# Varying a minibinder against a PepSY domain

The binder covers one face of a beta sheet, and the loops beside it, on a PepSY domain-containing protein from Bacillales. This surface mixes hydrophobic side chains with many acidic ones. All structures and binding outcomes here are computed; none comes from a laboratory measurement.

Target sequence: MYDNYYNNQTPLYRQRLTMQQAQEIALQRVPGQVLHVDMDMEHGVLVYEFFILTNQNRIYEVEINAKTGKILKVEEEDLD

Starting minibinder, 74 residues: SLVRRLLSLSDDDLIRELRRYIADYDRYYRGDPGKRREVKHTMRRLIVRLKVGGNFSVADRVAALAAAFKAANP

Backbone model:
């Protein structure tokens, strides 16, 4: 049997994703080096905000719903 | 912009001006969700830019101010 299904017994709907879980999701979408991570509350929703430096020297913000793991925003940050 | 201006200052002047910016929010804009969001975004952009520039010590100081701001303005 596929163990990953049962290892997802982490109570996602009762607890939030760990920082490491959310970071894996963010890095899968935007590969790079995480420069900074923040947590914020937007409209009653707890979110992780990751700021990732890519190998092309560009910075992206990836915003992830802390309970569901859904990516809410992917936006490039202007470095000037 | 405010972030660019702050980045042109010495480390201590940057922190002093950021503290003043936060104090202005507390004095004139307390409870305004748009201004609160603006202050949070400003500090976040500043932290990222400081880290890109290699100034991790000042970035840590700004992060501490941002944490205090979030705690005082949930």
């Amino acid at each position: 049997m596929y163990d990953n299904y049962y290892n997802n017994q982490t109570p996602l709907y009762r607890q939030r994703l760990t920082m490491q879980q959310a970071q894996e999701i963010a890095l899968q979408r935007v590969p790079g080096q995480v420069l900074h991570v923040d947590m914020d509350m937007e409209h009653g929703v707890l979110v992780y905000e990751f700021f990732i430096l890519t190998n092309q020297n560009r910075i992206y913000e990836v915003e992830i719903n802390a309970k569901t793991g859904k990516i809410l925003k992917v936006e490039e940050e202007d470095l000037d | 912009s405010l972030v660019r201006r702050l980045l042109s200052l010495s480390d201590d002047d940057l922190i002093r001006e950021l503290r003043r910016y936060i104090a202005d929010y507390d004095r004139y804009y307390r409870g305004d969700p748009g201004k609160r969001r603006e202050v949070k975004h400003t500090m976040r952009r500043l932290i990222v830019r400081l880290k890109v520039g290699g100034n991790f010590s000042v970035a840590d100081r700004v992060a501490a101010l941002a944490a205090a701001f979030k705690a005082a303005n949930p």

The binder's helix 3 lies across the sheet. Its R44, V48 and V52 cover target F51 and I59, its I47 and K51 meet target H36, and its K40 pairs with target D40. Binder R4 reaches from helix 1 to target D80, and binder K70 from helix 4 to target D38. Every replacement below is made in the binder, on the best design so far.

1. Q: What does R49→M do to binding? A: Nothing notable; predicted binding holds steady. Methionine still rests against target L79 but cannot make arginine's hydrogen bond to that residue's backbone. Binder R45 gains a bond to the backbone of target D78, which may compensate. The starting design stays.

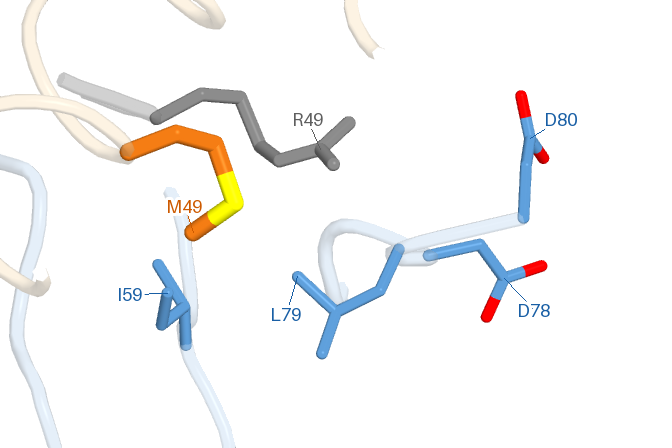
R49→M near target I59, D78, L79 and D80, with the old side chain gray, the new one orange and target residues blue. Throughout, dashed lines are the polar contacts of just the one model drawn; a bond that most other predictions lack is treated as absent in the text.

2. Q: At best estimate, does R4→N/K51→Q strengthen, weaken or preserve binding? A: Weakens, by this prediction. R4 formed a salt bridge with target D80, while K51 hydrogen-bonded to target H36 and the L35 backbone. The variant has no reliable pose, but removing positive charges plausibly reduces attraction to this acidic surface.

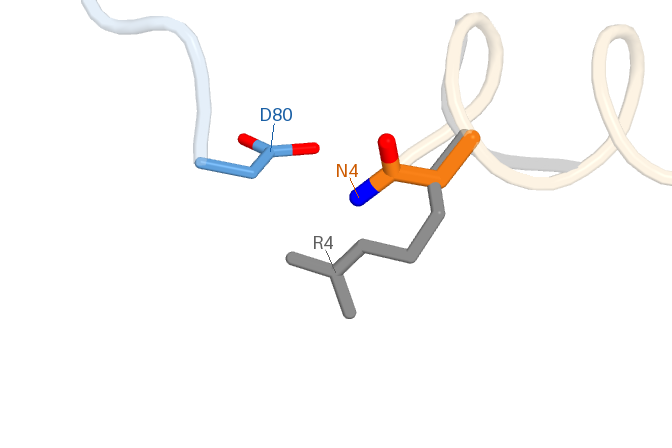
R4→N beside target D80, with the variant laid onto the earlier pose.

3. Q: Is R4→M/R45→E/V48→T/K70→L an improvement or a regression? A: A predicted regression. The salt bridges from R4 and K70 to target D80 and D38 disappear, as does K70's bond to the target M39 backbone. T48 leaves target F51 for L79, and E45 holds no contact. New salt bridges from binder R36 and K40 apparently fall short of compensating.

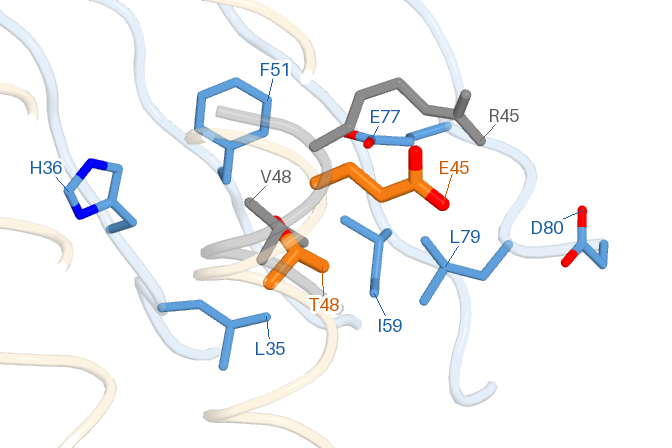
V48→T and R45→E near target F51, I59, E77 and L79.

4. Q: Should K40→R/R44→Q/I47→A/V48→F be considered a downgrade from the best design so far? A: Yes, a large predicted downgrade. The original helix 3 residues engaged target D40, F51, H36 and I59, across the middle of the site. The variant cannot be placed with confidence, so contacts do not reveal which replacement matters most.

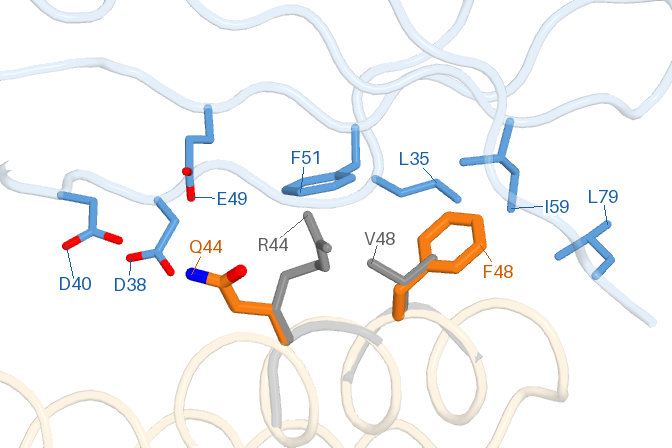
V48→F and R44→Q near target D38, E49, F51 and I59, with the variant laid onto the earlier pose.

5. Q: Is R37→M/R45→L/V48→A/K51→E likely to gain or lose affinity? A: It is predicted to lose a great deal. R37 and R45 only brushed acidic target residues, V48 sat on target F51 and I59, and K51 bonded to target L35 and H36. No dependable pose emerges, though the sharp drop in positive charge is a possible cause.

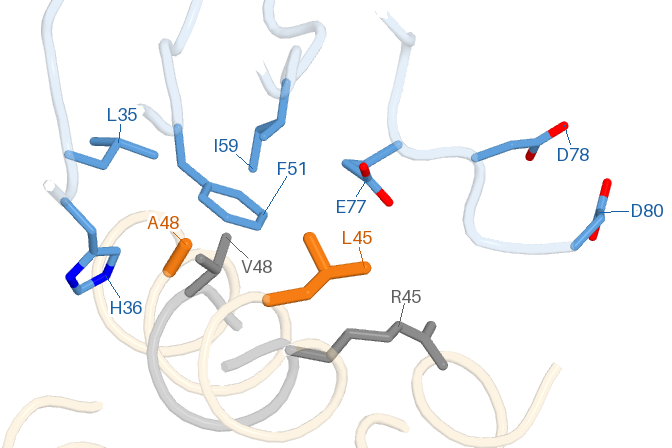
V48→A and R45→L near target F51, I59, E77 and D78.

6. Q: What does V48→W/R49→K do to binding? A: It weakens predicted binding. W48 touches target L35 and I59 but gives up F51, and K49 lets go of target L79. The binder shifts, perhaps to accommodate the bulky ring. Its R36 and R37 gain salt bridges, while its K51 loses the bond to the target L35 backbone.

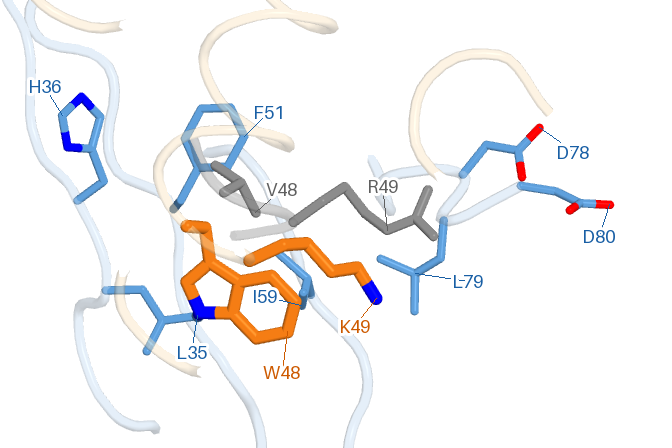
V48→W and R49→K near target L35, F51, I59 and L79.

7. Q: Would you expect K40→H/R44→K/R49→I/K51→S to strengthen, weaken or preserve binding? A: Weaken it, by this estimate. K44 adds salt bridges to target D38 and E49, but H40 keeps only a hydrogen bond to target D40. I49 cannot bond to the target L79 backbone, and S51 seems too short to reach target L35 and H36. The starting design remains the best so far.

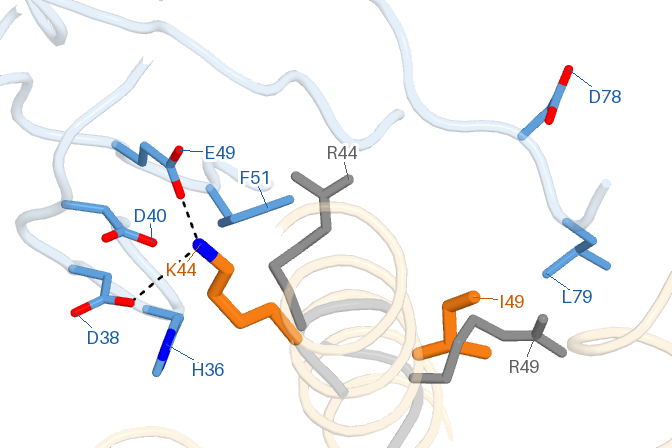
R44→K and R49→I near target D38, E49, F51 and L79.

8. Q: In terms of binding, is I47→E/R49→H an improvement or a regression? A: A large predicted improvement, and both replacements are carried forward. H49 trades the bond to the target L79 backbone for one to E77, and lies against both residues. Binder S1, R4 and L7 gain contacts with target L79, while E47 only grazes target H36, where isoleucine packed. The compact histidine may let helix 1 close in on the target loop, although neither replacement is tested alone.

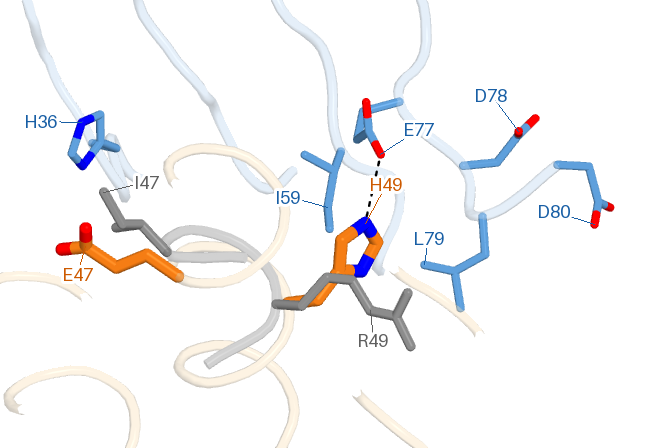
R49→H and I47→E near target H36, E77 and L79.

9. Q: Should K40→L be considered a downgrade from the best design so far? A: No, a predicted upgrade, and it is kept. Leucine gives up the salt bridge to target D40 and makes little contact itself. Binder R36 now pairs with D40, binder R44 moves from D40 onto target F51, and binder V48 moves from target H36 to L35. The benefit may come from less crowding among the binder's positive side chains.

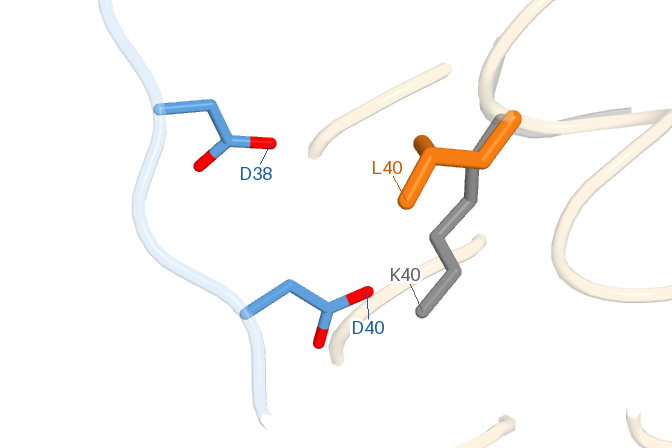
K40→L beside target D38 and D40.

10. Q: Is R37→E/L40→I likely to gain or lose affinity? A: The prediction is a heavy loss. In the best design so far, R37 forms salt bridges with target E42, E49 and E63. Glutamate hydrogen-bonds to target H43 but brings negative charge to that acidic cluster. Repulsion is a likely cause, though I40, which scarcely meets target D40, may contribute.

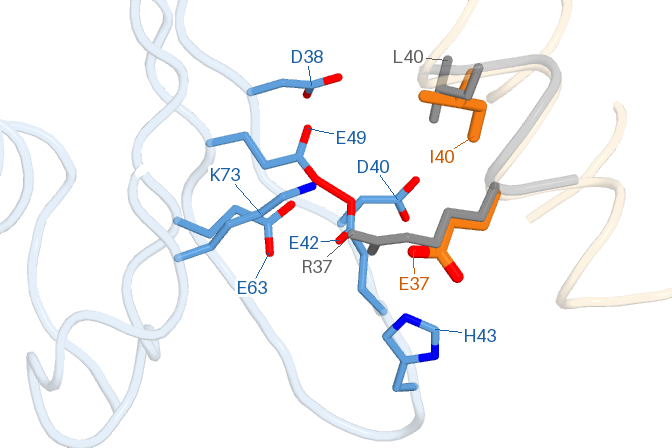
R37→E and L40→I near target D40, E42, H43, E49 and E63.

11. Q: What does R4→N/E47→L/H49→K/V52→L do to binding? A: It greatly weakens modelled binding. N4 loses target L79 and D80, K49 loses target E77, and binder V3 and L7 come away from L79. L52 moves from target L53 and I59 to L35, while position 47 stays marginal. A looser hold on the target's terminal loop may explain much of the loss.

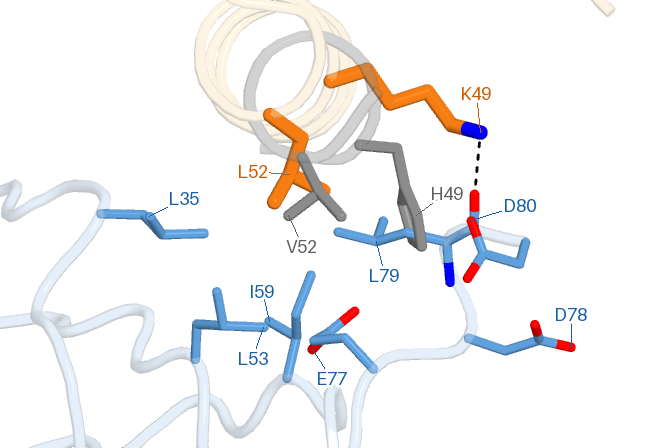
H49→K and V52→L near target L35, L53, I59, E77 and L79.

12. Q: At best estimate, does L7→I/R45→K/H49→D/K51→R strengthen, weaken or preserve binding? A: Weakens it sharply, by this prediction. L7, R45 and H49 together held the target loop from E77 to L79, and K51 bonded to the target L35 backbone. The new pose is uncertain, but aspartate would be expected to suit the acidic loop poorly.

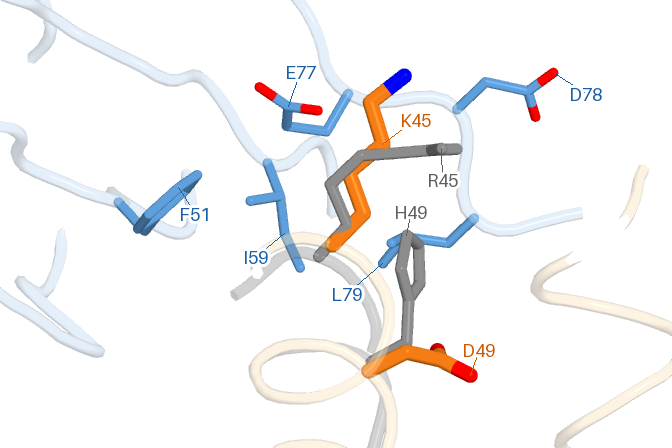
R45→K and H49→D near target F51, E77, D78 and L79.

13. Q: Is R37→Q/R45→M an improvement or a regression? A: A large predicted regression. Q37 hydrogen-bonds to target E42 but forms no salt bridges. M45 still touches target E77, without arginine's charge pairing there or its contacts with target F51 and D78. Binder H41 also loses target E61. Neutral side chains seem to be poor substitutes for this pair of arginines.

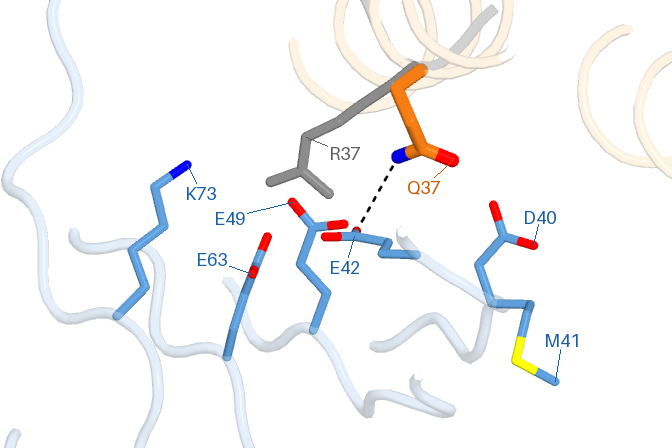
R37→Q near target E42, E49 and E63.

14. Q: Should V3→T/R36→G/E47→R/K70→M be considered a downgrade from the best design so far? A: Yes, a large one in the prediction. G36 loses the salt bridge to target D40, and M70 loses target D38, M39 and D40. T3 and R47 contact the target much as their predecessors did. The missing polar links are plausible causes, and glycine may also loosen helix 3.

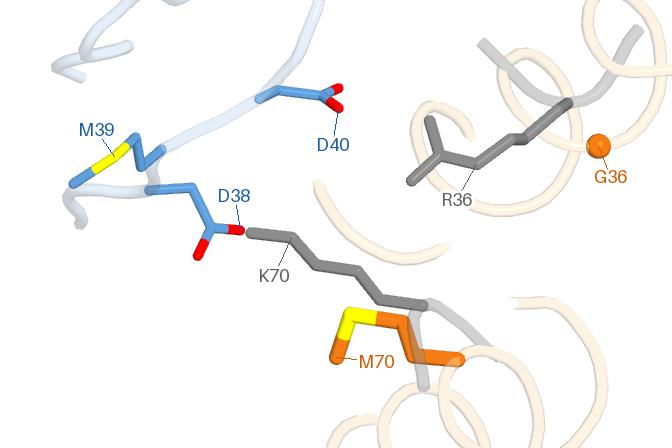
K70→M and R36→G near target D38, M39 and D40.

15. Q: Is D11→N likely to gain or lose affinity? A: Likely neither; predicted affinity holds. Position 11 lies in helix 2, where neither side chain makes lasting contact with the target. The replacement is not carried forward.

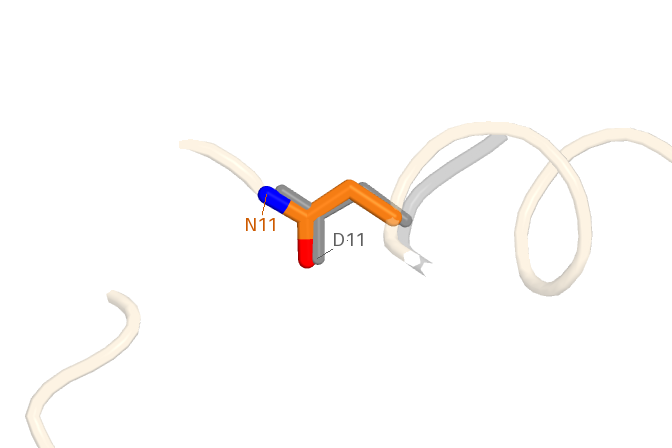
D11→N, with no target residue close enough to draw.

16. Q: What does H49→M/K51→T do to binding? A: It greatly weakens predicted binding. Methionine cannot reproduce histidine's hydrogen bond to target E77, and threonine is probably too short for lysine's bond to the target L35 backbone. Both points are inferences, since the variant has no trustworthy pose.

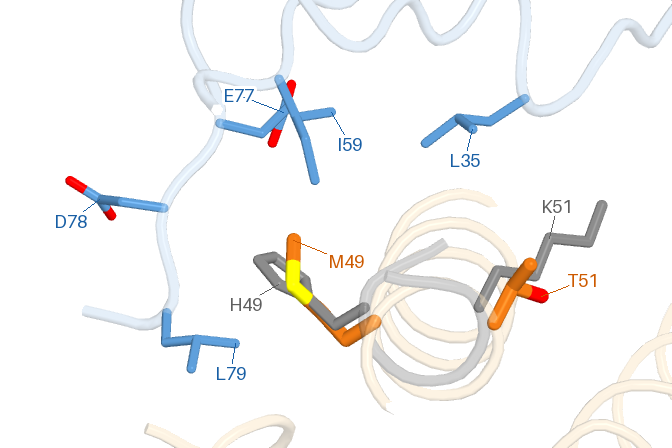
H49→M and K51→T near target L35, E77 and L79.

17. Q: Would you expect L7→F/V52→E to strengthen, weaken or preserve binding? A: Weaken it severely, by this estimate. L7 lay against target L79, and V52 against target L53 and I59. Neither new residue holds a contact, and the binder adopts a different pose. A charge on that hydrophobic patch is probably costly, and the larger ring may fit poorly beside L79.

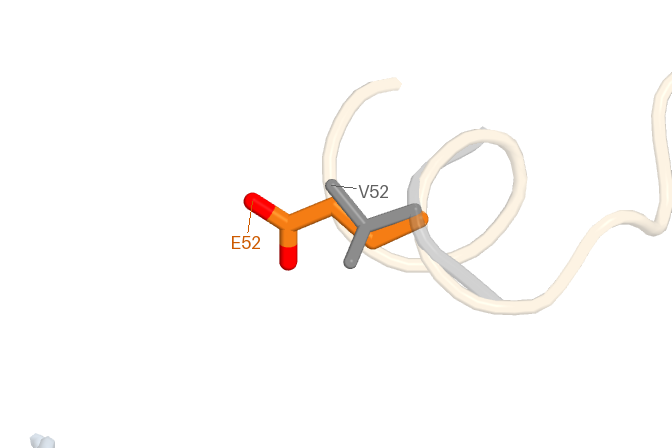
V52→E, with the old binder laid onto the new pose and no target residue close enough to draw.

18. Q: Is E47→I/V48→A/A66→L/K70→Q an improvement or a regression? A: A predicted improvement, and all four replacements are kept. I47 restores packing against target H36, and A48 sits on target F51 and I59, where valine met L35 and F51. On helix 4, L66 newly reaches target D38. Q70 swaps the D38 salt bridge for a hydrogen bond and retains the bond to the target M39 backbone. Binder R44 and H49 also gain contacts. The helices may fit the sheet more closely, but no single replacement can take the credit.

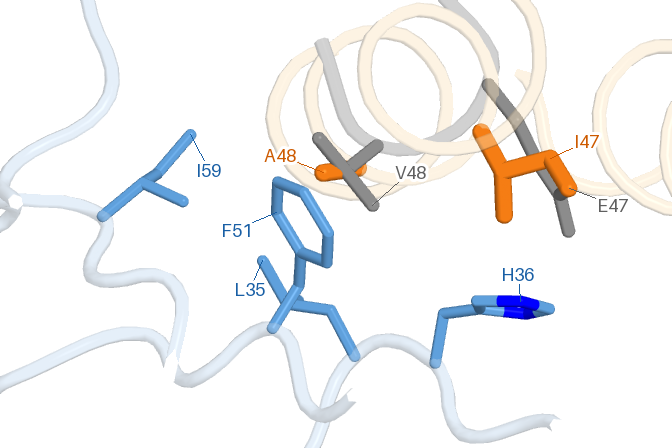
V48→A and E47→I near target L35, H36, F51 and I59.

Variant 18 is the best design overall, with far better predicted binding than the start. Its net replacements are K40→L/V48→A/R49→H/A66→L/K70→Q.

Final sequence: SLVRRLLSLSDDDLIRELRRYIADYDRYYRGDPGKRREVLHTMRRLIAHLKVGGNFSVADRVAALLAAFQAANP

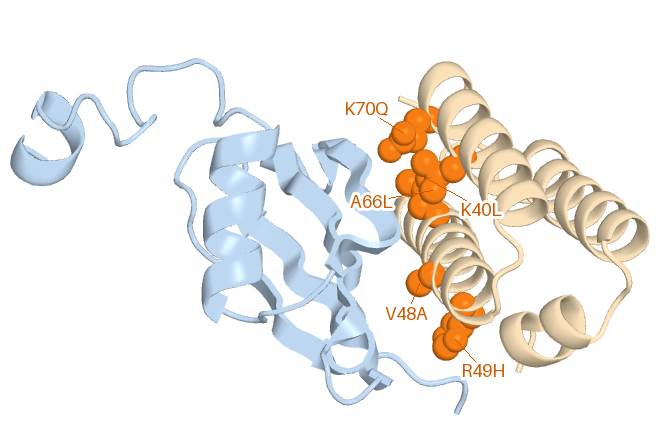
The final complex, with the target pale blue, the binder pale orange and side chains that differ from the start as orange spheres.

What does this target want from a binder? Over the sheet's hydrophobic patch (target L35, F51, L53 and I59), the predictions favor small nonpolar side chains: alanine or valine at binder position 48 and valine at 52, with K51 bonding to the target backbone alongside. At the target's terminal loop they favor binder H49 and R45 against E77, binder V3, R4 and L7 around L79, and R4 paired with D80.

Along the acidic stretches, the predictions favor arginines at binder positions 36, 44 and 45, and probably 37, although its salt bridges are not seen in the final interface. Positive charge is not needed everywhere: leucine outperforms lysine at 40, and position 70 accepts a neutral hydrogen-bond donor to the target M39 backbone, at least alongside I47, A48 and L66.

The predictions argue against acidic residues at binder positions 37, 45, 49, 51 and 52, large aromatic rings at 48, and giving up R4 or K51. These cautions come from variants with several replacements, so each is less certain taken alone.